User: The target is a DUF3006 domain-containing protein from Paenibacillus.

Target sequence: MKGTIGIIEGFEGEFCKIEIDGNVEAVSKLKVDASAKRGDVVEWNGGKWIPNPSLTKKRTKEIKTLMDDVWEN

Starting nanobody, numbered sequentially: EVQLVESGGRLVRTGGSLRLSCAASGFTVGDYTMGWFRQAPGKEREVVAAIDSDYGLRWHADFVKGRFTISRDNAKNTVYLQMNSLKPEDTAVYYCAARDDDVISLNDSSYDYWGQGTQVTVSS

Backbone model:
Amino acid sequence: MKGTIGIIEGFEGEFCKIEIDGNVEAVSKLKVDASAKRGDVVEWNGGKWIPNPSLTKKRTKEIKTLMDDVWEN
Amino acid sequence: EVQLVESGGRLVRTGGSLRLSCAASGFTVGDYTMGWFRQAPGKEREVVAAIDSDYGLRWHADFVKGRFTISRDNAKNTVYLQMNSLKPEDTAVYYCAARDDDVISLNDSSYDYWGQGTQVTVSS
């Protein structure tokens, strides 16, 4: 579905593992933008998974904040 | 009624080969994403291999790559798992599962239909 958001979990041979709503899916690398990397937030545009740098940056900041909170507790 | 029936599990020696079969009824295997999962005693069920519905793209877990191969025979409405170079750590109950979605999922919770399982035991 166009607009679906996923997180790249990694690459395995001809597959890219993408987490979508708590499920990990194995999709063809051909359907993923060549610039996409592990940890990127990606969006389905109807034909390919495209990295979203703004959402990736936001997610990275949120994870860093959560890690800092764990250390203070 | 949808049914998946696994067969072919048995005792084999280390280094041996075995082919598991999953016969489907009530639906066409080519229309579903099909997966093989396994569960050893005291361990969580884990995905072994899967094949998507349309293109027949095959995914295999790293711990079985080069040794196991998933395949599909649409004429017999059956999915197979060819298991070569078997090791004692491959001992488990093997399950066939079907997902009503054309994309492979690595999570057992995404699969809608399950077989009863077939026991594979690999001895040293």

Reply: All structures and binding effects here are computed, not measured.

User: What's the verdict on L106I/S109K in the binder?

Reply: Unfavourable, with weaker predicted binding. These CDR3 replacements move a side-chain branch closer to the backbone and add a positive charge. Neither design has a reliable modelled placement, so contacts cannot explain the difference. The starting nanobody remains the parent, the best design so far, on which the next variant is built.

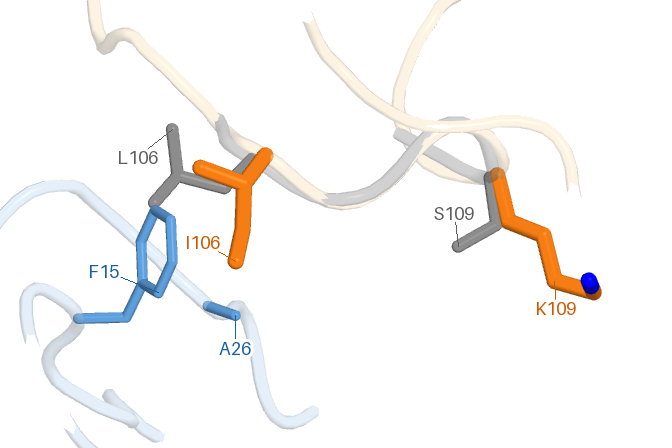
L106I/S109K near target Phe15 and Ala26, with the old binder overlaid on the new pose, old side chains gray, new ones orange and target residues blue. In every panel, a dashed line is a polar contact in that particular model; the text follows the consensus of the predictions, so the two can differ.

User: Would the V103Y variant be preferred over the parent for engaging the target?

Reply: No, the parent is predicted to bind better. A large aromatic replaces the compact Val103 in CDR3, but both poses are too uncertain to show why that hurts.

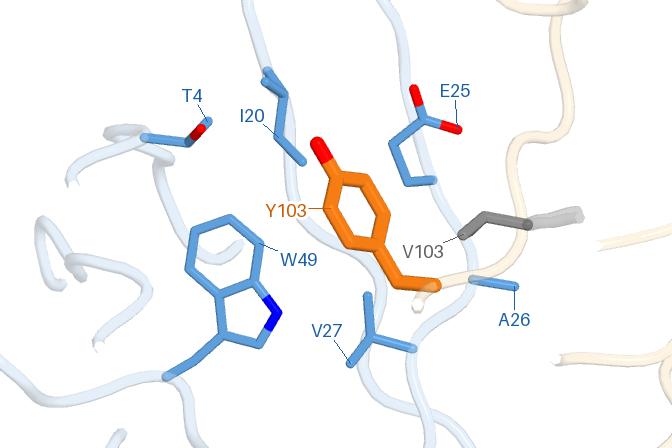
V103Y with target Ile20, Glu25, Val27 and Trp49.

User: How would binding shift if the binder took on I104L?

Reply: It is expected to weaken. This CDR3 replacement keeps size and hydrophobicity while changing the branching. Shape may matter here, though neither design has a dependable pose to confirm it.

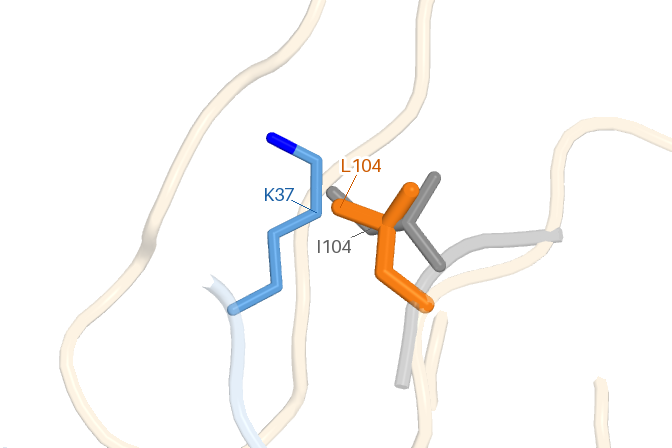
I104L near target Lys37, with the old binder overlaid on the new pose.

User: Tag the Y55L variant with one of: better, worse, tie.

Reply: Better, by a large predicted margin. With Tyr55 in CDR2 the binder has no trustworthy placement; with Leu55 it does, and the leucine just grazes target Ser28. So light a contact suggests that the benefit comes from removing an awkward aromatic ring. This variant becomes the parent.

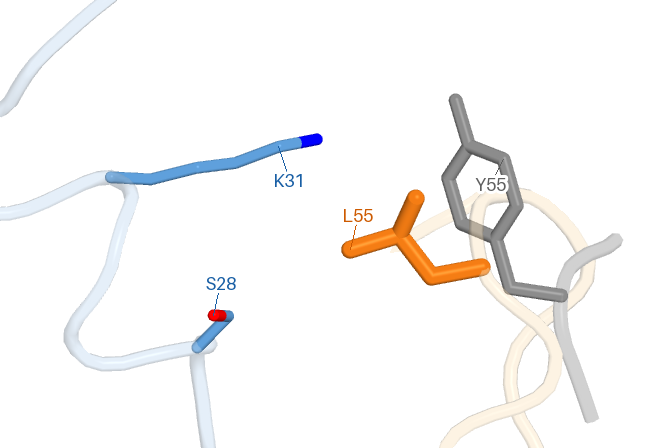
Y55L with target Ser28 and Lys31.

User: How does the S105A variant stack up against the parent on binding?

Reply: Ahead of it in the predictions. Serine and alanine at this CDR3 position both only brush target Val24 and Glu25, but the binder's neighbouring Leu106 gains packing against target Ala26. Losing the hydroxyl may help the loop settle against that strand. S105A is carried forward.

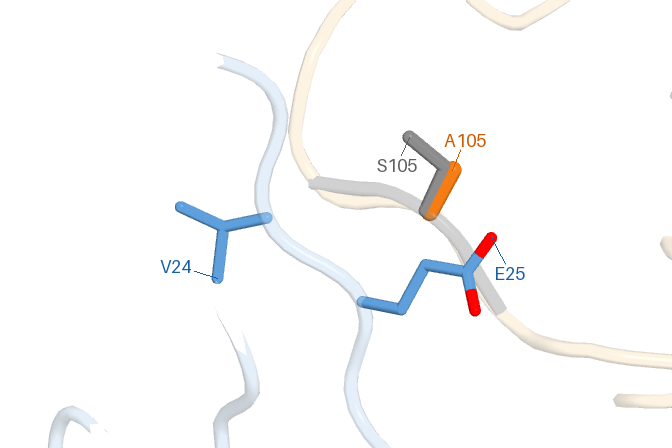
S105A with target Val24 and Glu25.

User: Does S109N/S110L bring about stronger binding than the parent's?

Reply: Yes, stronger binding is predicted. In CDR3, Asn109 keeps the hydrogen bond that serine makes to target Asn23, while Leu110 rests against that same residue, which Ser110 hardly reaches. Fuller coverage of Asn23 may explain the gain, but neither replacement can be credited alone. Both join the parent.

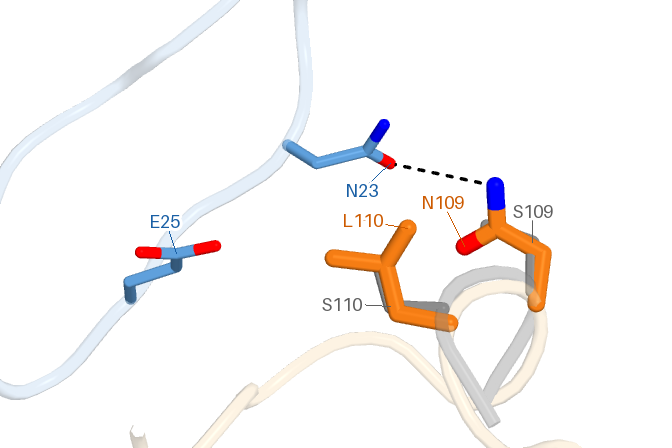
S109N/S110L with target Asn23 and Glu25.

User: What's the verdict on N107H?

Reply: Unfavourable, with much weaker predicted binding. Asn107 in CDR3 lies against target Asn23 and hydrogen-bonds to the backbone of target Val24. Histidine keeps those interactions and adds packing against Val24, so the contacts do not account for the loss.

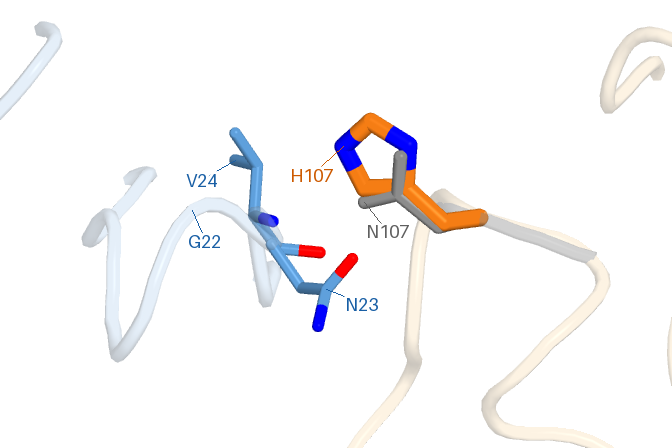
N107H with target Gly22, Asn23 and Val24.

User: Would the L110Y variant be preferred over the parent?

Reply: No, the parent is predicted to bind far better. Like leucine, the binder's Tyr110 leans on target Asn23, and it also reaches target Glu25. A broad, rigid ring may fit this spot poorly despite touching more of the target.

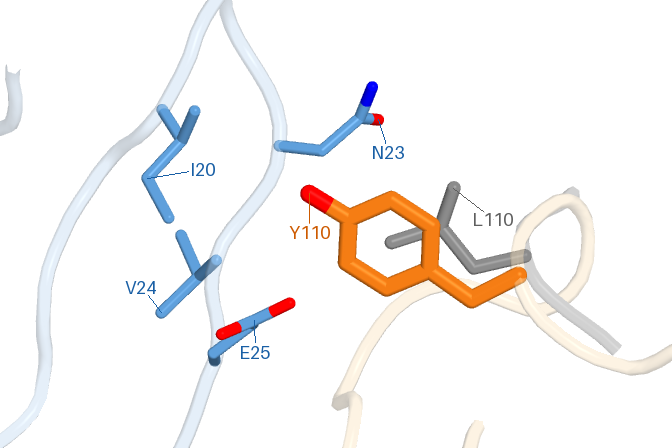
L110Y with target Ile20, Asn23, Val24 and Glu25.

User: How would binding shift with D54P/L110F?

Reply: It is expected to weaken sharply. Proline removes the salt bridge between CDR2's Asp54 and target Lys31 and restricts the backbone, while phenylalanine replaces the leucine against target Asn23. The variant has no reliable pose, and either replacement could be responsible.

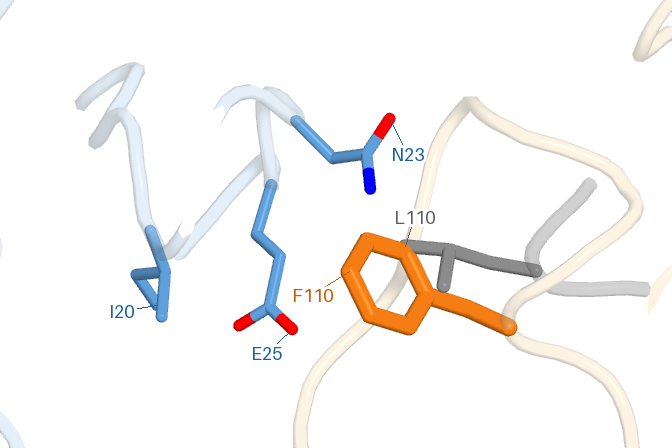
L110F with target Ile20, Asn23 and Glu25.

User: Tag the L106T variant: better, worse or tie.

Reply: Worse, with a large predicted loss. The binder's Leu106 nestles against target Lys17, Val24 and Ala26, and its backbone hydrogen-bonds to that of Val24. With threonine the placement becomes uncertain, plausibly because a short, polar side chain cannot cover this largely nonpolar patch.

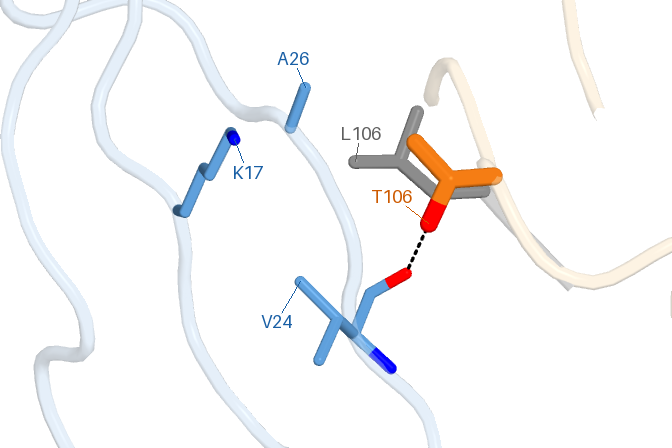
L106T with target Lys17, Val24 and Ala26.

User: How does L106W stack up against the parent?

Reply: Far behind it in predicted binding, and without a dependable pose. Tryptophan is hydrophobic, but probably too bulky for leucine's place among target Lys17, Val24 and Ala26. Together with threonine, it suggests that size and shape matter here as well as hydrophobicity.

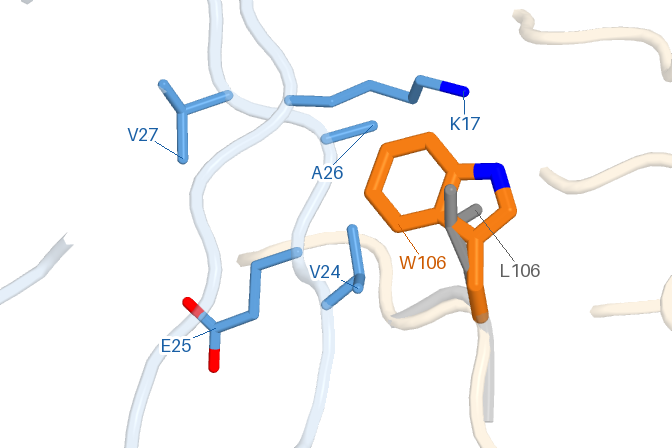
L106W overlaid on the parent's pose, with target Lys17 and Val24 through Val27.

User: Does L106T/N107Q bring about stronger binding?

Reply: No, modelled binding weakens greatly, and the pose is unresolved. The binder gives up Leu106's side-chain packing and lengthens the amide at 107, which in the parent meets target Asn23 and the Val24 backbone. L106T is already very costly alone, so glutamine's own effect is unclear.

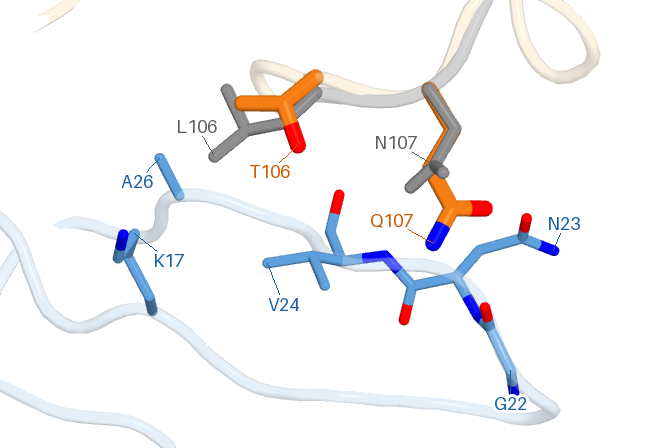
L106T/N107Q overlaid on the parent's pose, with target Lys17, Asn23, Val24 and Ala26.

User: What's the verdict on R58L/N107R?

Reply: Unfavourable, with far weaker computed binding and no settled placement. Arg58 in CDR2 only skims target Phe15, whereas the binder's Asn107 engages target Asn23 and the Val24 backbone. A long, charged arginine may not suit that close polar contact, but R58L could also contribute.

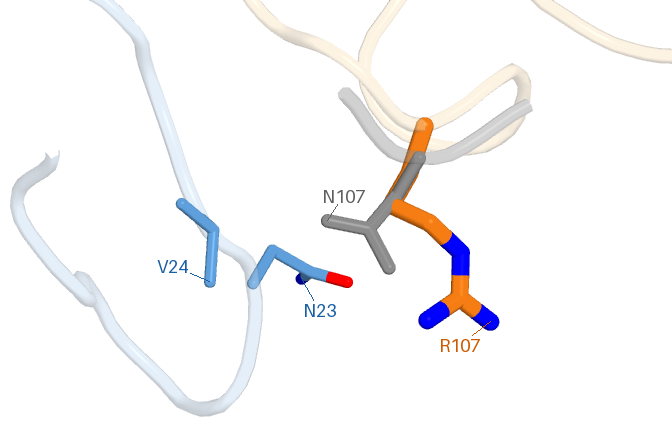
N107R with target Asn23 and Val24.

User: Would the A105G variant be preferred over the parent?

Reply: No; neither is predicted to bind appreciably better. Glycine keeps a faint contact with target Val24 and loses alanine's equally faint one with Glu25. The methyl group appears to add little, consistent with the earlier gain coming from removal of serine's hydroxyl. The parent keeps Ala105.

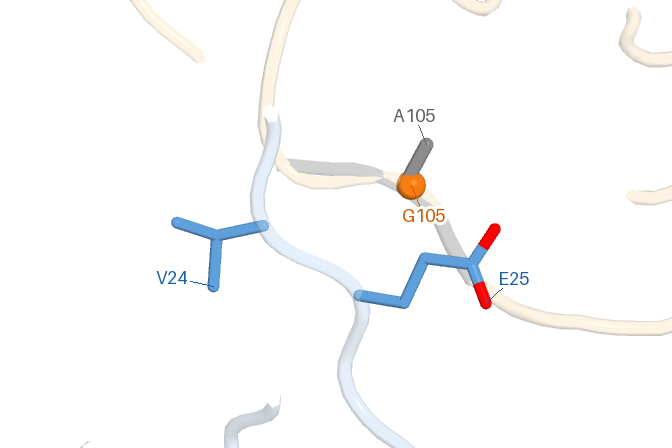
A105G with target Val24 and Glu25.

User: How would binding shift if the binder took on L57H/I104T?

Reply: It is predicted to fall steeply. Leu57 in CDR2 and Ile104 in CDR3 both press against target Phe15, and Ile104 also meets target Ala26 through packing and a hydrogen bond between backbones. The variant cannot be placed reliably. Making both side chains more polar probably undermines this hydrophobic cluster, though their effects cannot be separated.

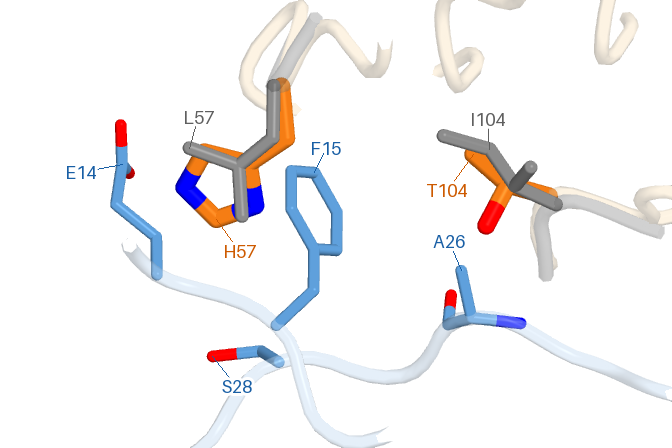
L57H/I104T overlaid on the parent's pose, with target Glu14, Phe15, Ala26 and Ser28.

User: Tag I104A/N107H as better, worse or tie.

Reply: Worse, by a wide computed margin, with the pose in doubt. Alanine removes most of the binder side chain that covers target Phe15 and Ala26, while histidine replaces the asparagine beside target Asn23 and Val24. N107H alone causes a large predicted loss, so this pair cannot establish alanine's cost.

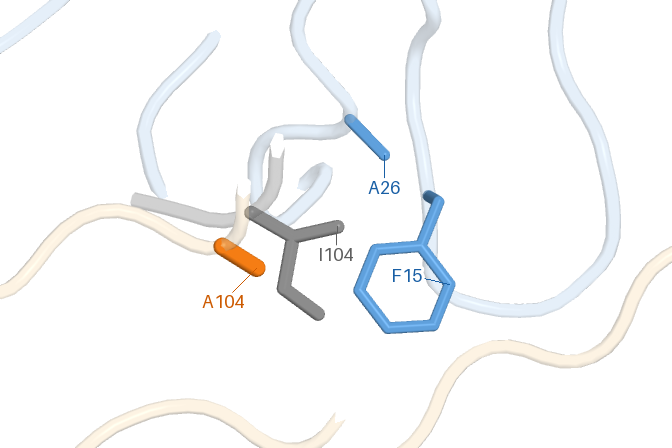
I104A overlaid on the parent's pose, with target Phe15 and Ala26.

User: How does the I104Y variant stack up against the parent?

Reply: Far behind it, according to the predictions. Isoleucine fits against target Phe15 and Ala26, whereas tyrosine leaves no convincing pose. Its ring may crowd that space and disturb the backbone hydrogen bond to Ala26. An aromatic neighbour on the target does not necessarily call for an aromatic partner.

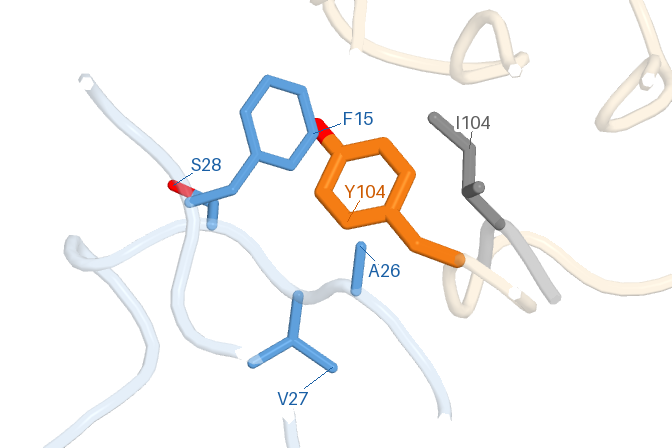
I104Y with target Phe15, Ala26, Val27 and Ser28.

User: Does N107S bring about stronger binding than the parent's?

Reply: No, predicted binding weakens, though less than with histidine. The binder's Ser107 still sits against target Asn23 and bonds to the Val24 backbone, even adding a hydrogen bond to Val24 through its own backbone. These contacts leave the preference for asparagine unexplained.

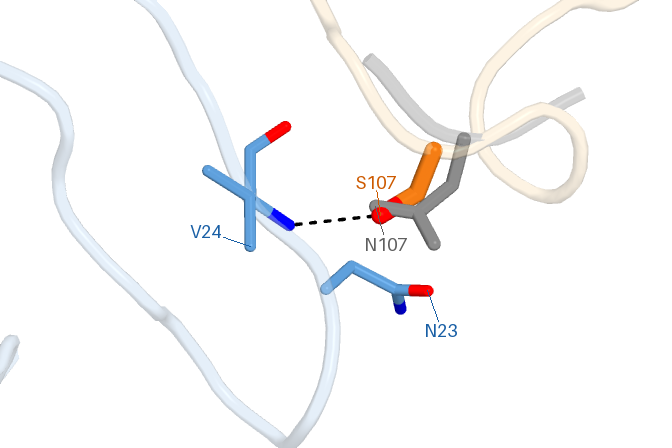
N107S with target Asn23 and Val24.

User: What's the verdict on W59V/N109Y?

Reply: Unfavourable, with much weaker binding expected and no secure placement. Valine removes the broad ring that CDR2's Trp59 lays over target Phe15 and Ala26, and tyrosine replaces the asparagine that hydrogen-bonds to target Asn23. Either or both could explain the loss.

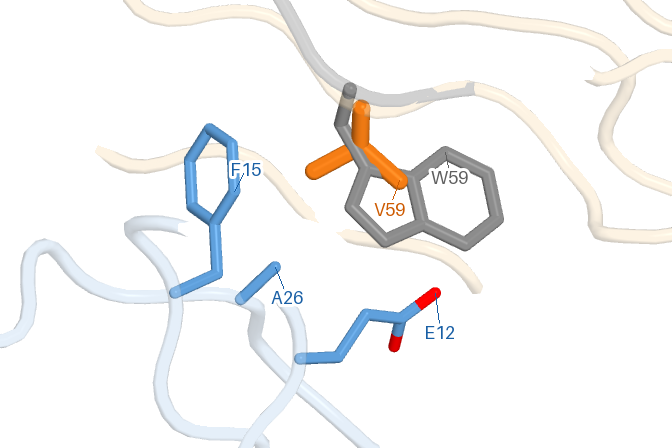
W59V overlaid on the parent's pose, with target Glu12, Phe15 and Ala26.

User: Which design is best overall?

Reply: The Y55L/S105A/S109N/S110L variant. Its predicted binding is far better than the starting nanobody's, and its interface is modelled with moderate confidence.

Its sequence: EVQLVESGGRLVRTGGSLRLSCAASGFTVGDYTMGWFRQAPGKEREVVAAIDSDLGLRWHADFVKGRFTISRDNAKNTVYLQMNSLKPEDTAVYYCAARDDDVIALNDNLYDYWGQGTQVTVSS

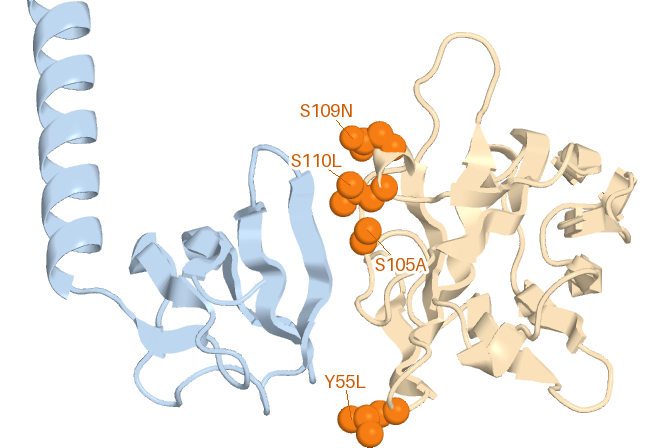
The whole final complex, with the target pale blue, the binder pale orange and side chains that differ from the start as orange spheres.

User: What does this target want from a binder?

Reply: The predictions favour a CDR3 that runs along the target strand from Asn23 to Ala26, with binder Ile104 and Leu106 forming backbone hydrogen bonds to target Ala26 and Val24, respectively. Both positions appear to need medium-sized aliphatic side chains of a particular shape. The binder's Leu57 and Trp59 complete the hydrophobic cover over target Phe15, and its Val103 rests on target Glu25.

Around target Asn23, the favoured binder residues are Asn107, which also bonds to the target's Val24 backbone, and the combination of a hydrogen-bonding Asn109 with an aliphatic Leu110. Modelled salt bridges join binder Asp54, Lys65 and Arg99 to target Lys31, Glu12 and Glu25, respectively, though no variant isolates their value. Binder Asp62 lies near the like-charged target Glu12, a possible repulsion that remains untested.

Lightly contacting positions matter too: the predictions prefer leucine to tyrosine at binder position 55, and alanine or glycine to serine at 105. They argue against tyrosine at 103, 104 or 110, leucine at 104, threonine or tryptophan at 106, and histidine or serine at 107. Overall, they favour a close fit along the target strand over extra bulk.